User: This target, a DUF4440 domain-containing protein, poses a mixed chemical problem. The site offers an oily patch of aliphatic and aromatic side chains, with acidic and basic ones close by, so a binder has to cover the oil without leaving charges unanswered. The binder here is a nanobody, whose three variable loops (CDR1 to CDR3) do most of the touching.
Target: MNADEKAVADVLNQYEAALNASSTRAVMLLYADDGVFMPQHFQSSVGAEAIRSAYDIVFDAIQLTVKFAVQEIRQLSPDWVVARTNSAGSVKIHATGESKAEANQELFLFQKVAGTWKIARYAFSTTNPAAV
Starting nanobody: DVQLQASGGGSVQAGGSLRLSCVASQNVQFPKYVGWYRQVPGSQRERVALIAIFVEFYAGSVEGRFTISRDNAKNSIYLQMNNLKPEDSAVYYCRAKRKLDYWGQGTQVTVSS

Co-folded model of the target and the binder:
């Protein structure tokens, strides 16, 4: 990995830590101001205010305990890097106290903004089988 | 102001199936919870199925038999109930929560042996 790809790997580590800490503030430091959060089953959250609101709702509803495994980090241009990850762990539903296993695959697009790598686009989908 | 309308209840013999529907009068964007609850007279309302963001929960008594789902294009949530038992007889209420907590009026399910 080149220096930019290593810097993006550090952002991915910070994102994992932010999720596990249920910290919207920490998440928002990692997103570009015009970023897009594309969670499975929901319309995209576009821009800082929508993203902040979405993560506040997520962390109020559930506690994540997840580990990201980087599968690929590839620089596409001086200011653009794509990353592909798998994640696994558990989610606790605050309303019920029940925990369930969770597994996802993720696609990140990073943009270099004023010398700092930011999440420009993030989408994920479950790797669990569909229910019948 | 969001209103939830529950429907699809009725009478069925044990082993049968029903599908409950809950339609919102307007889209509830990014709800914290959507779910189905049930109540028999003289008892507390109990949670049957819940979607918390991306995660589904089922009460142990219905797991494997009931499936909650959403159709965002129709502003609807559903409960598919298979292999129904007499103890599933209750009034079923749908719920959607973001900041405010919205409840449907209920739909009666009666399962005869």
């Amino acid at each position: 990995m080149n220096a930019d790809e290593k810097a993006v790997a550090d952002v991915l580590n910070q994102y994992e830590a932010a999720l596990n800490a249920s910290s919207t503030r920490a998440v928002m430091l990692l997103y570009a101001d015009d970023g897009v959060f594309m969670p499975q089953h929901f319309q995209s959250s576009v821009g800082a205010e929508a993203i902040r609101s979405a993560y506040d709702i997520v962390f109020d509803a559930i506690q994540l305990t997840v580990k990201f495994a980087v599968q690929e980090i590839r620089q596409l241009s001086p200011d653009w890097v794509v990353a592909r990850t798998n994640s696994a762990g558990s989610v606790k539903i605050h309303a019920t106290g029940e925990s369930k296993a969770e597994a996802n695959q993720e696609l990140f697009l990073f943009q270099k903004v004023a010398g700092t790598w930011k999440i420009a686009r993030y989408a994920f989908s479950t790797t669990n089988p569909a229910a019948v | 102001d969001v209103q939830l309308q529950a429907s699809g209840g009725g009478s069925v013999q044990a082993g049968g199936s029903l599908r409950l529907s809950c339609v919102a009068s307007q889209n509830v964007q990014f709800p914290k919870y959507v779910g189905w609850y049930r109540q028999v007279p003289g008892s507390q309302r109990e949670r049957v199925a819940l979607i918390a963001i991306f995660v589904e929960f089922y009460a142990g008594s219905v797991e494997g038999r009931f499936t909650i789902s959403r159709d965002n294009a129709k502003n609807s949530i559903y409960l598919q109930m298979n292999n129904l038992k007499p103890e599933d007889s209750a009034v079923y209420y749908c719920r959607a929560k973001r900041k405010l907590d919205y409840w449907g009026q209920g739909t009666q399910v009666t399962v005869s042996s």
What does the starting interface look like?

Advisor: One caution first: nobody has measured these affinities, and the structures and outcomes alike are computed. In the model, the binder's F30 (CDR1), I53 and F54 (both CDR2) cover the oily patch, chiefly the target's P39, F42, I57 and V58. The binder's K32 in CDR1 forms a salt bridge with the target's D60, and its Y33 lies against the target's A61 and A95. Further along CDR2, the binder's V55 rests on V91, I93 and K100 of the target, and its F57 on T96 and E98. This design is the first incumbent.

User: The first trial makes two changes, Y33→F in CDR1 and F57→R at the end of CDR2. What happens?

Advisor: The pair is predicted to bind much worse, so the incumbent stays. F33 loses the tyrosine's contacts with the target's A61 and A95. R57 does form a salt bridge with the target's E98 and touches I93, but the backbone hydrogen bond from the binder's E56 to the target's K100 disappears. One plausible reason is that an arginine here also brings positive charge near K100. The trial can't say which change costs more.

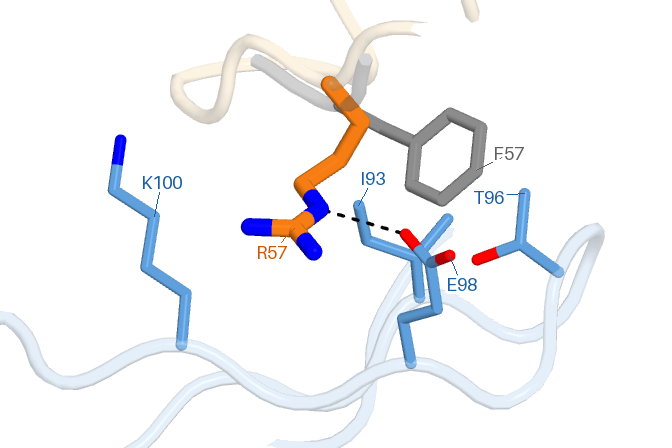
F57→R in close-up, with the old side chain gray, the new one orange and the target's I93, T96, E98 and K100 blue. The close-ups each come from a single predicted structure, whose polar contacts are dashed; the text counts only contacts that most of the models share.

User: The next trial starts from the same incumbent and combines Q29→E in CDR1 with L100→R in CDR3. How does it fare?

Advisor: The modelled interface improves, and the design with both changes becomes the incumbent. The contacts don't explain why. Q29 starts with a hydrogen bond to the target's Q43, and E29 has no lasting contact in its place. Position 100 touches nothing on the target before or after. The gain belongs to the pair, and its cause stays open.

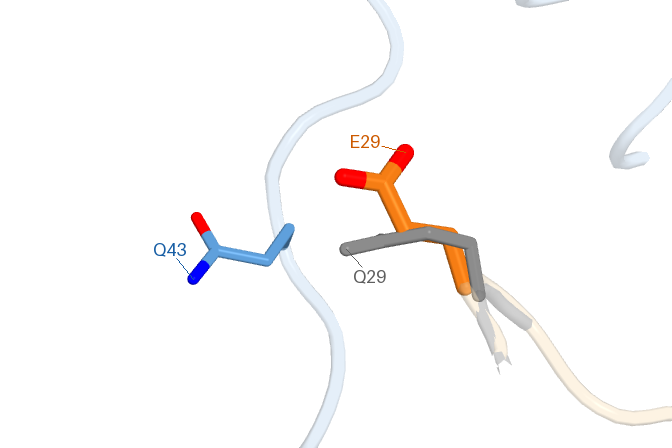
Q29→E in close-up, with the target's Q43.

User: Now two CDR2 changes together: F54→W and F57→D. What is the outcome?

Advisor: The predicted effect is positive, and both changes are carried forward. W54 keeps all the phenylalanine's contacts, with the target's P39, F42, V58, I62 and F124, and adds a hydrogen bond to E102. D57 sits against I93, E98 and K100 and forms a salt bridge with K100, though its negative charge also lies near that of E98. The backbone bond from the binder's E56 to K100 is lost. A likely reason for the gain is that tryptophan stays aromatic while adding a polar group, but the trial doesn't separate it from D57.

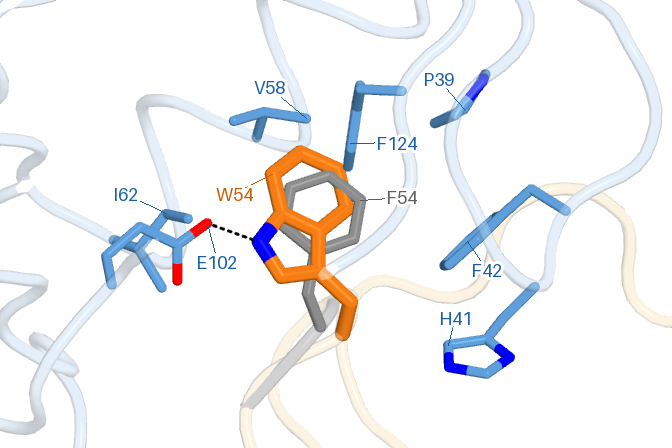
F54→W in close-up, with the target's P39, H41, F42, V58, I62, E102 and F124.

User: The following trial changes CDR2 again, with A52→W and W54→M. Better or worse?

Advisor: Much worse, by prediction, and the incumbent holds. M54 still reaches the target's I62, E102 and F124 and adds L64 and V91, but it gives up P39, F42, V58 and the hydrogen bond to E102. W52 keeps I93 and gains A61. Nearby, the binder's R47 loses T96, I53 loses A61 and D57 loses E98. Perhaps a bulky side chain at 52 crowds its neighbours, while methionine can't replace the ring at 54.

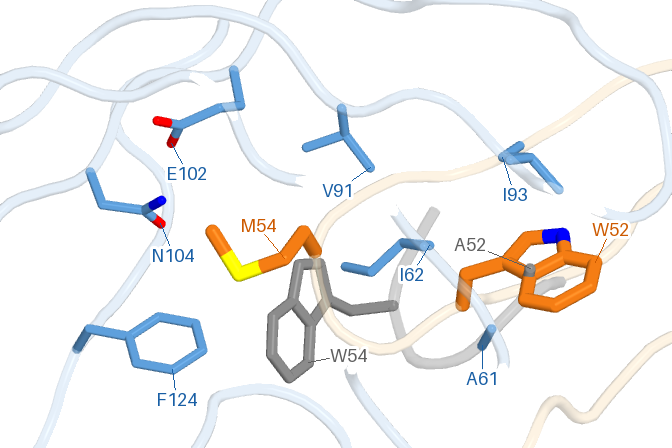
W54→M and A52→W in close-up, with the target's A61, I62, V91, I93, E102, N104 and F124.

User: Four changes come next: F30→N and K32→R in CDR1, A52→V and W54→E in CDR2. What does the model predict?

Advisor: The modelled interface deteriorates badly, and the incumbent is unchanged. The new complex isn't modelled reliably enough to read contacts from it. In the incumbent, F30 covers the target's F37, P39, F42, A54, I57 and V58, and W54 covers much of the same patch. Polar N30 and charged E54 probably suit that oily surface poorly, and E54 would also bring a negative charge towards E102. The separate costs can't be divided up.

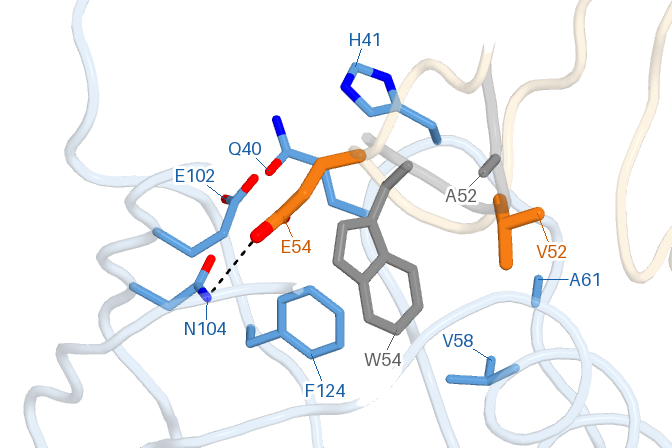
W54→E and A52→V in close-up, with the target's Q40, H41, V58, A61, E102, N104 and F124.

User: Another four-part trial: F30→L, P31→D and Y33→M in CDR1, plus L50→G at the start of CDR2. How does this one go?

Advisor: It is predicted to bind much worse and isn't adopted. L30 and D31 find no stable partner on the target, where F30 covers the oily patch and P31 touches F42. M33 swaps A95 for A61, and G50 loses the leucine's slight contacts. The binder's K32, itself unchanged, loses D60 and A61. The gain is a backbone hydrogen bond from the binder's E56 to K100. Leucine is oily too, so the loss of the aromatic ring may matter, but four changes blur the cause.

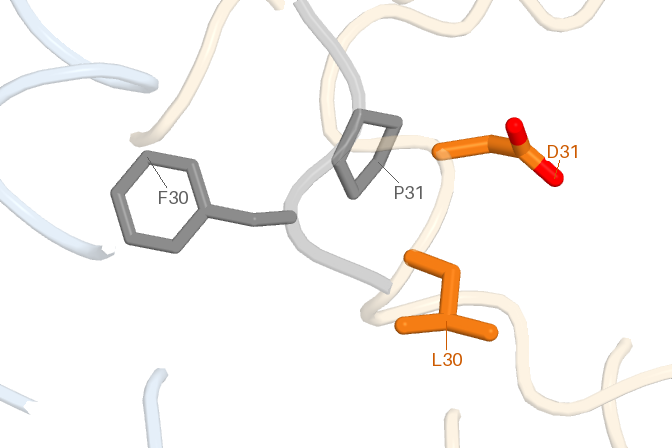
F30→L and P31→D in close-up, with the old binder laid onto the new pose and no target residue close enough to be drawn.

User: This trial has F30→W and Y33→S in CDR1, V55→W in CDR2 and R98→H in CDR3. What follows?

Advisor: The predicted effect is strongly negative, so the incumbent remains. W30 itself keeps every contact of F30. S33 loses the tyrosine's touch on the target's A95, and H98 loses the arginine's hydrogen bond to S53 and its contact with I57. W55 trades I93 and K100 for I62 and E102, with a hydrogen bond to E102, the partner of the binder's W54. W54 meanwhile lets go of V58 and I62. The larger W55 may be disturbing its neighbour, though that is only an inference.

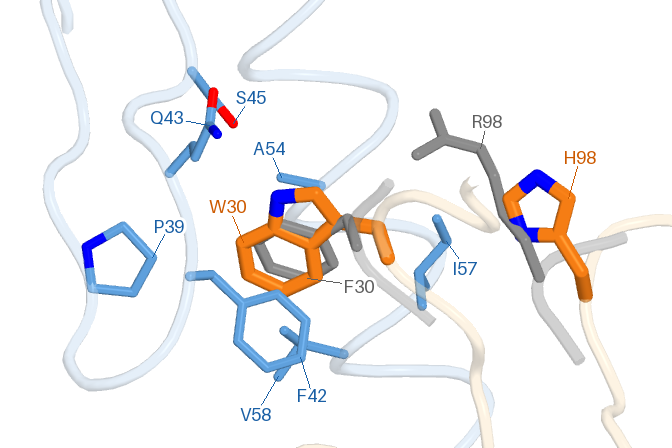
F30→W and R98→H in close-up, with the target's P39, F42, Q43, S45, A54, I57 and V58.

User: A smaller set now: Y33→P in CDR1 and R98→T in CDR3. Where does it land?

Advisor: Much worse again in the predictions, and nothing is carried forward. Neither P33 nor T98 keeps a partner on the target, so the contacts with A95, S53 and I57 go. The binder's K32 also loses D60, salt bridge included, along with A61. A new salt bridge between the binder's R47 and the target's E98 doesn't make up for this. Proline is rigid and has no aromatic ring, which may be why it serves CDR1 poorly here.

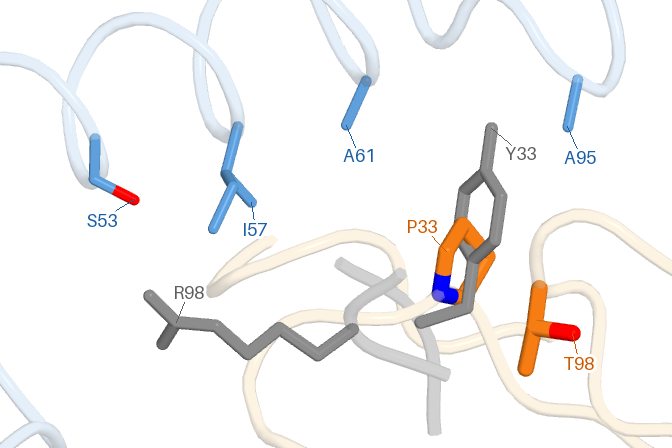
Y33→P and R98→T in close-up, with the target's S53, I57, A61 and A95.

User: Next, F30→V and P31→Y in CDR1 join W54→K and D57→R in CDR2. Does the interface gain or lose?

Advisor: It loses heavily in the model, and the incumbent stands. No trustworthy contacts can be read for the new side chains. What is at stake is clear from the incumbent: F30 and W54 on the oily patch, and D57 in its salt bridge with the target's K100. K54 could in principle attract E102, but it lacks the ring that covers P39, F42 and F124, and R57 would face K100 with the same charge. Those are likely contributors, not proven ones.

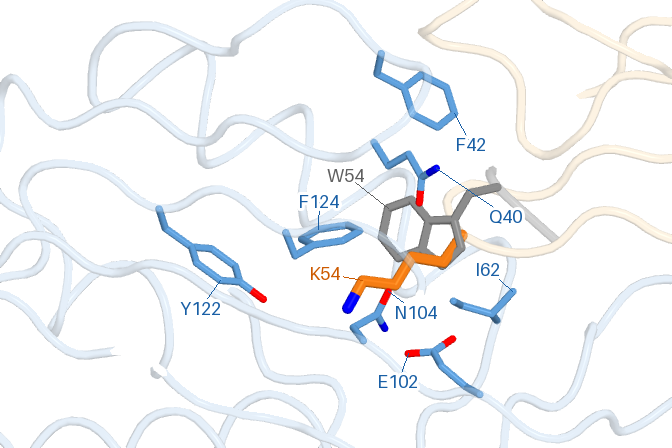
W54→K in close-up, with the target's Q40, F42, I62, E102, N104, Y122 and F124.

User: The next set is K32→R in CDR1 with A52→E, I53→M and V55→L in CDR2. What is predicted?

Advisor: The modelled interface deteriorates sharply, and the incumbent is kept. Once more the new arrangement is too uncertain to give contacts. In the incumbent, A52 touches the target's I93, I53 sits among F42, I57, V58 and A61, and V55 lies on V91, I93 and K100. Most of these partners are oily, so the charged E52 looks the least suited of the four. Still, the trial can't single it out.

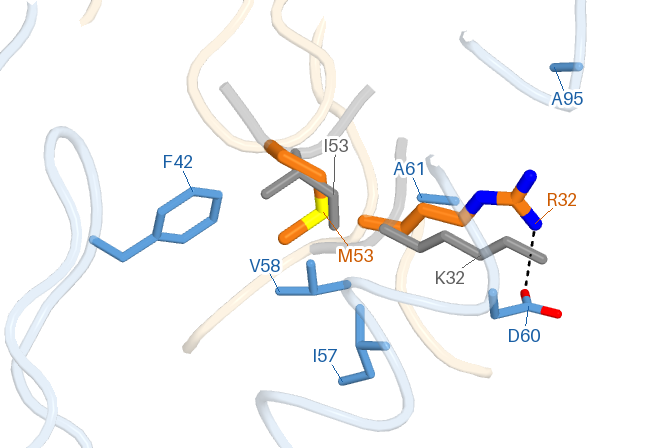
I53→M and K32→R in close-up, with the target's F42, I57, V58, D60, A61 and A95.

User: Two changes this time: F30→Q in CDR1 and D57→E in CDR2. What do the predictions say?

Advisor: The design is predicted to bind much worse, and the incumbent stays. Q30 touches only the target's F42, whereas F30 reaches five further residues around it. E57 keeps I93, E98 and K100 and adds T96, yet its salt bridge with K100 is gone and its charge still sits near that of E98. The polar glutamine on an oily patch is a reasonable suspect, with E57 a possible accomplice.

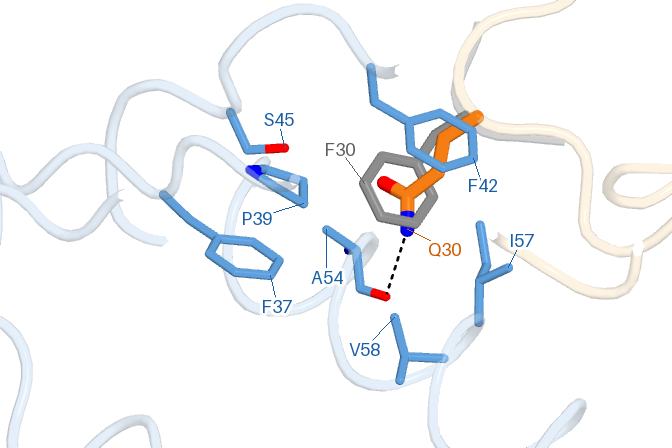
F30→Q in close-up, with the target's F37, P39, F42, S45, A54, I57 and V58.

User: Now F30→M and K32→Y in CDR1, with W54→K and E56→D in CDR2. How does that turn out?

Advisor: The predicted effect is negative and large, so nothing changes in the incumbent. The model doesn't settle on a dependable arrangement, leaving no new contacts to compare. The old ones show the risk: F30 and W54 supply aromatic cover, and K32 pairs with the target's D60. Y32 has no positive charge to keep that salt bridge, which may add to the loss. E56 has only a light contact with K100, so its role is harder to judge.

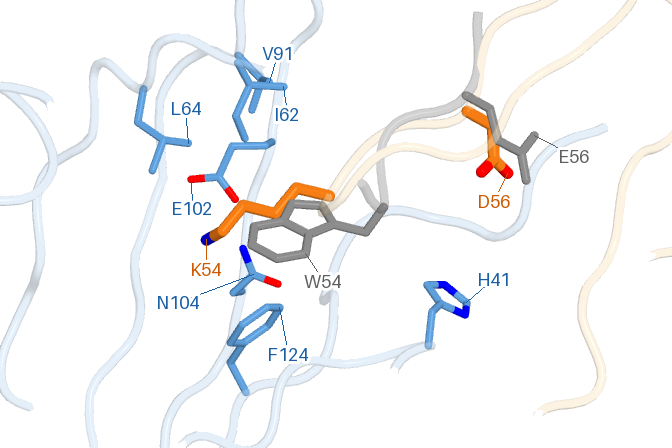
W54→K and E56→D in close-up, with the target's H41, I62, L64, V91, E102, N104 and F124.

User: F30→W comes round again, this time with K32→R, both in CDR1. What is the verdict?

Advisor: Much worse, according to the predictions, and the incumbent holds. W30 touches only the target's F42 here, although the same tryptophan kept all of F30's contacts in an earlier trial. R32 retains the salt bridge with D60 and the contact with A61 but loses I57. The binder's R98 also loses its hydrogen bond to S53. So a large ring at position 30 isn't enough by itself; its placement seems to depend on the rest of the loop.

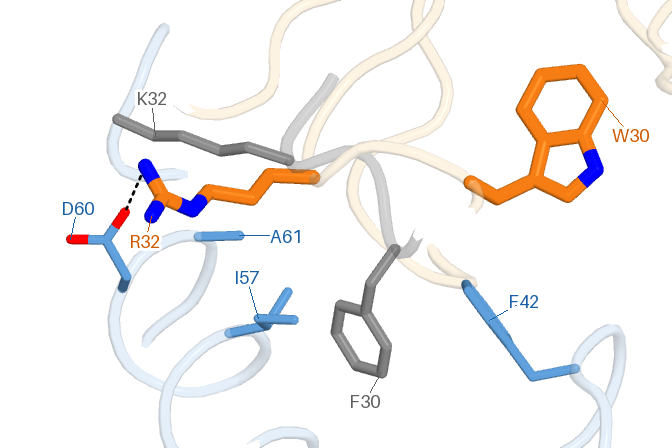
F30→W and K32→R in close-up, with the old binder laid onto the new pose and the target's F42, I57, D60 and A61.

User: K32→R also appears in the next trial, now beside V28→I in CDR1. Does it do any better in this company?

Advisor: The change is still for the worse, though by less than in the last trial, and the incumbent remains. R32 keeps D60, with its salt bridge, and I57, but drops the target's A61, which the binder's Y33 picks up. R98 again loses its bond to S53. Position 28 has no lasting contact either way. Arginine carries the same charge as lysine, so charge alone can't explain the result; the difference in size and shape may.

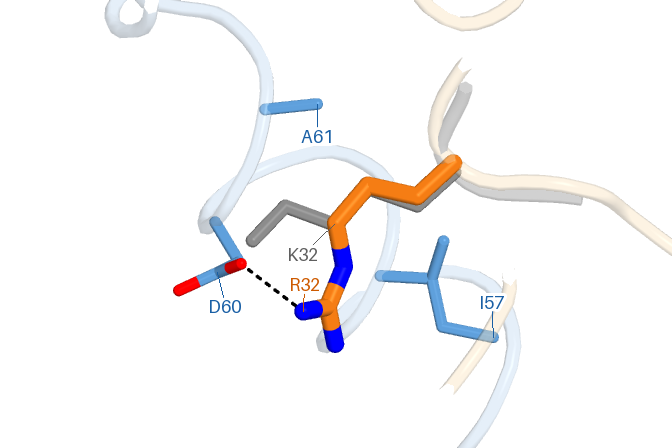
K32→R in close-up, with the target's I57, D60 and A61.

User: Four changes again: F30→V in CDR1, I53→F and D57→W in CDR2, and R98→T in CDR3. What is the result?

Advisor: The modelled interface deteriorates greatly, and the incumbent is retained. V30 is left with only the target's I57. F53 gains P39 but loses A61. W57 makes a hydrogen bond to E98 and touches T96, at the price of K100 and its salt bridge, and T98 makes no lasting contact. Around them, the binder's W54 loses P39, K32 loses I57 and A52 loses I93. Valine is probably too small to cover what F30 covers, whatever the other three contribute.

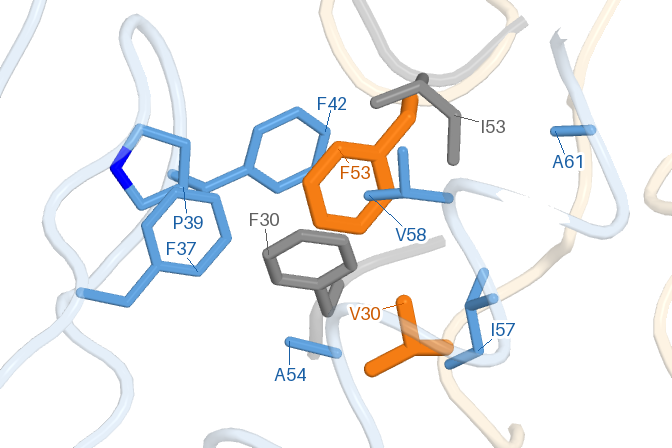
I53→F and F30→V in close-up, with the target's F37, P39, F42, A54, I57, V58 and A61.

User: The next trial puts F30→W and P31→A in CDR1 with E56→T in CDR2 and R98→L in CDR3. How does it compare with the incumbent?

Advisor: It is predicted to bind better, and all four changes enter the new incumbent. W30 holds the target's P39, F42, A54, I57 and V58, losing only F37. A31 and L98 have no lasting contacts, so the touch on F42 from P31 and the bond to S53 from R98 are given up. T56 is as lightly placed as E56. The binder's E29 now touches F42 and Q43, and its side chain bonds to the backbone of Q43. That new anchor beside a well-seated ring may explain the gain, but no single change earns the credit.

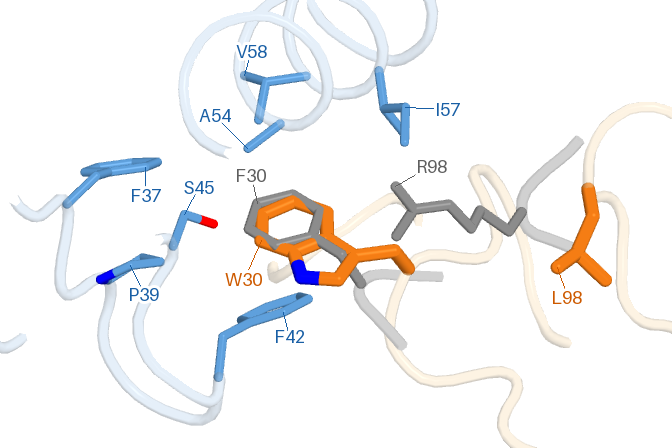
F30→W and R98→L in close-up, with the target's F37, P39, F42, S45, A54, I57 and V58.

User: On that incumbent, E29→S and W30→D are tried together in CDR1. What does the model show?

Advisor: The predicted effect is strongly negative, and the incumbent stays. The binder shifts on the target. S29 still touches Q43 but loses F42 and the hydrogen bond, while D30 has only a faint contact with Q43 in place of the whole oily patch. The binder's K32 leaves D60 and A61, and bonds to the backbone of Q43 instead. A small, charged aspartate can't give the oily cover of tryptophan, which probably accounts for part of the loss.

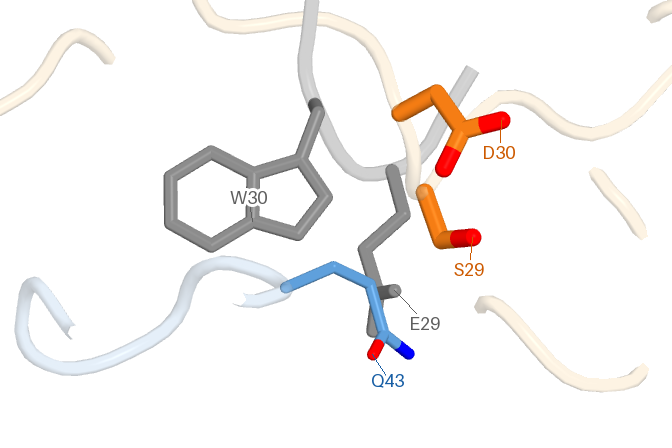
W30→D and E29→S in close-up, with the old binder laid onto the new pose and the target's Q43.

User: Which design is best once all the trials are in?

Advisor: The one carrying Q29→E, L100→R, F54→W, F57→D, F30→W, P31→A, E56→T and R98→L. It is predicted to bind much better than the starting nanobody, and its modelled interface is confident.
Final nanobody: DVQLQASGGGSVQAGGSLRLSCVASQNVEWAKYVGWYRQVPGSQRERVALIAIWVTDYAGSVEGRFTISRDNAKNSIYLQMNNLKPEDSAVYYCRAKLKRDYWGQGTQVTVSS

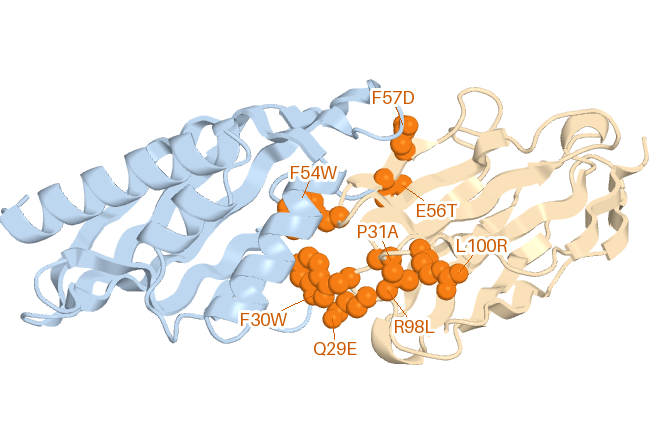
The whole final complex, with the target pale blue, the binder pale orange and the side chains that differ from the start shown as orange spheres.

User: What, then, does this target want from a binder?

Advisor: The predictions favor broad aromatic cover at binder positions 30 and 54, over the target's P39, F42 and V58. Tryptophan serves at both, and at 54 it also bonds to E102. Smaller, polar or charged replacements there appear only in losing trials, though always with other changes, and W30 itself loses in some company.

Between those rings, the best design keeps isoleucine at 53, small alanine at 52 and valine at 55. Every replacement tried at these three falls in a losing set, so leaving them alone is the cautious choice.

Charge needs matching. Lysine at 32 pairs with D60, and even arginine, which can keep that salt bridge, never appears in a winning trial. Aspartate at 57 pairs with K100 despite the nearby E98; arginine, glutamate and tryptophan there all sit in losing sets. Glutamate at 29 is useful in the final model for its bond to the backbone of Q43. Tyrosine at 33, beside A61 and A95, is also best kept, since none of its substitutes belongs to a winner.

Positions 31, 56 and 98 are less clear: alanine, threonine and leucine come in with a gain, but only as a group. The gain that includes R100 has no explanation in the contacts. What to avoid is plainer: polar or undersized side chains over the oily patch, and positive charge facing K100.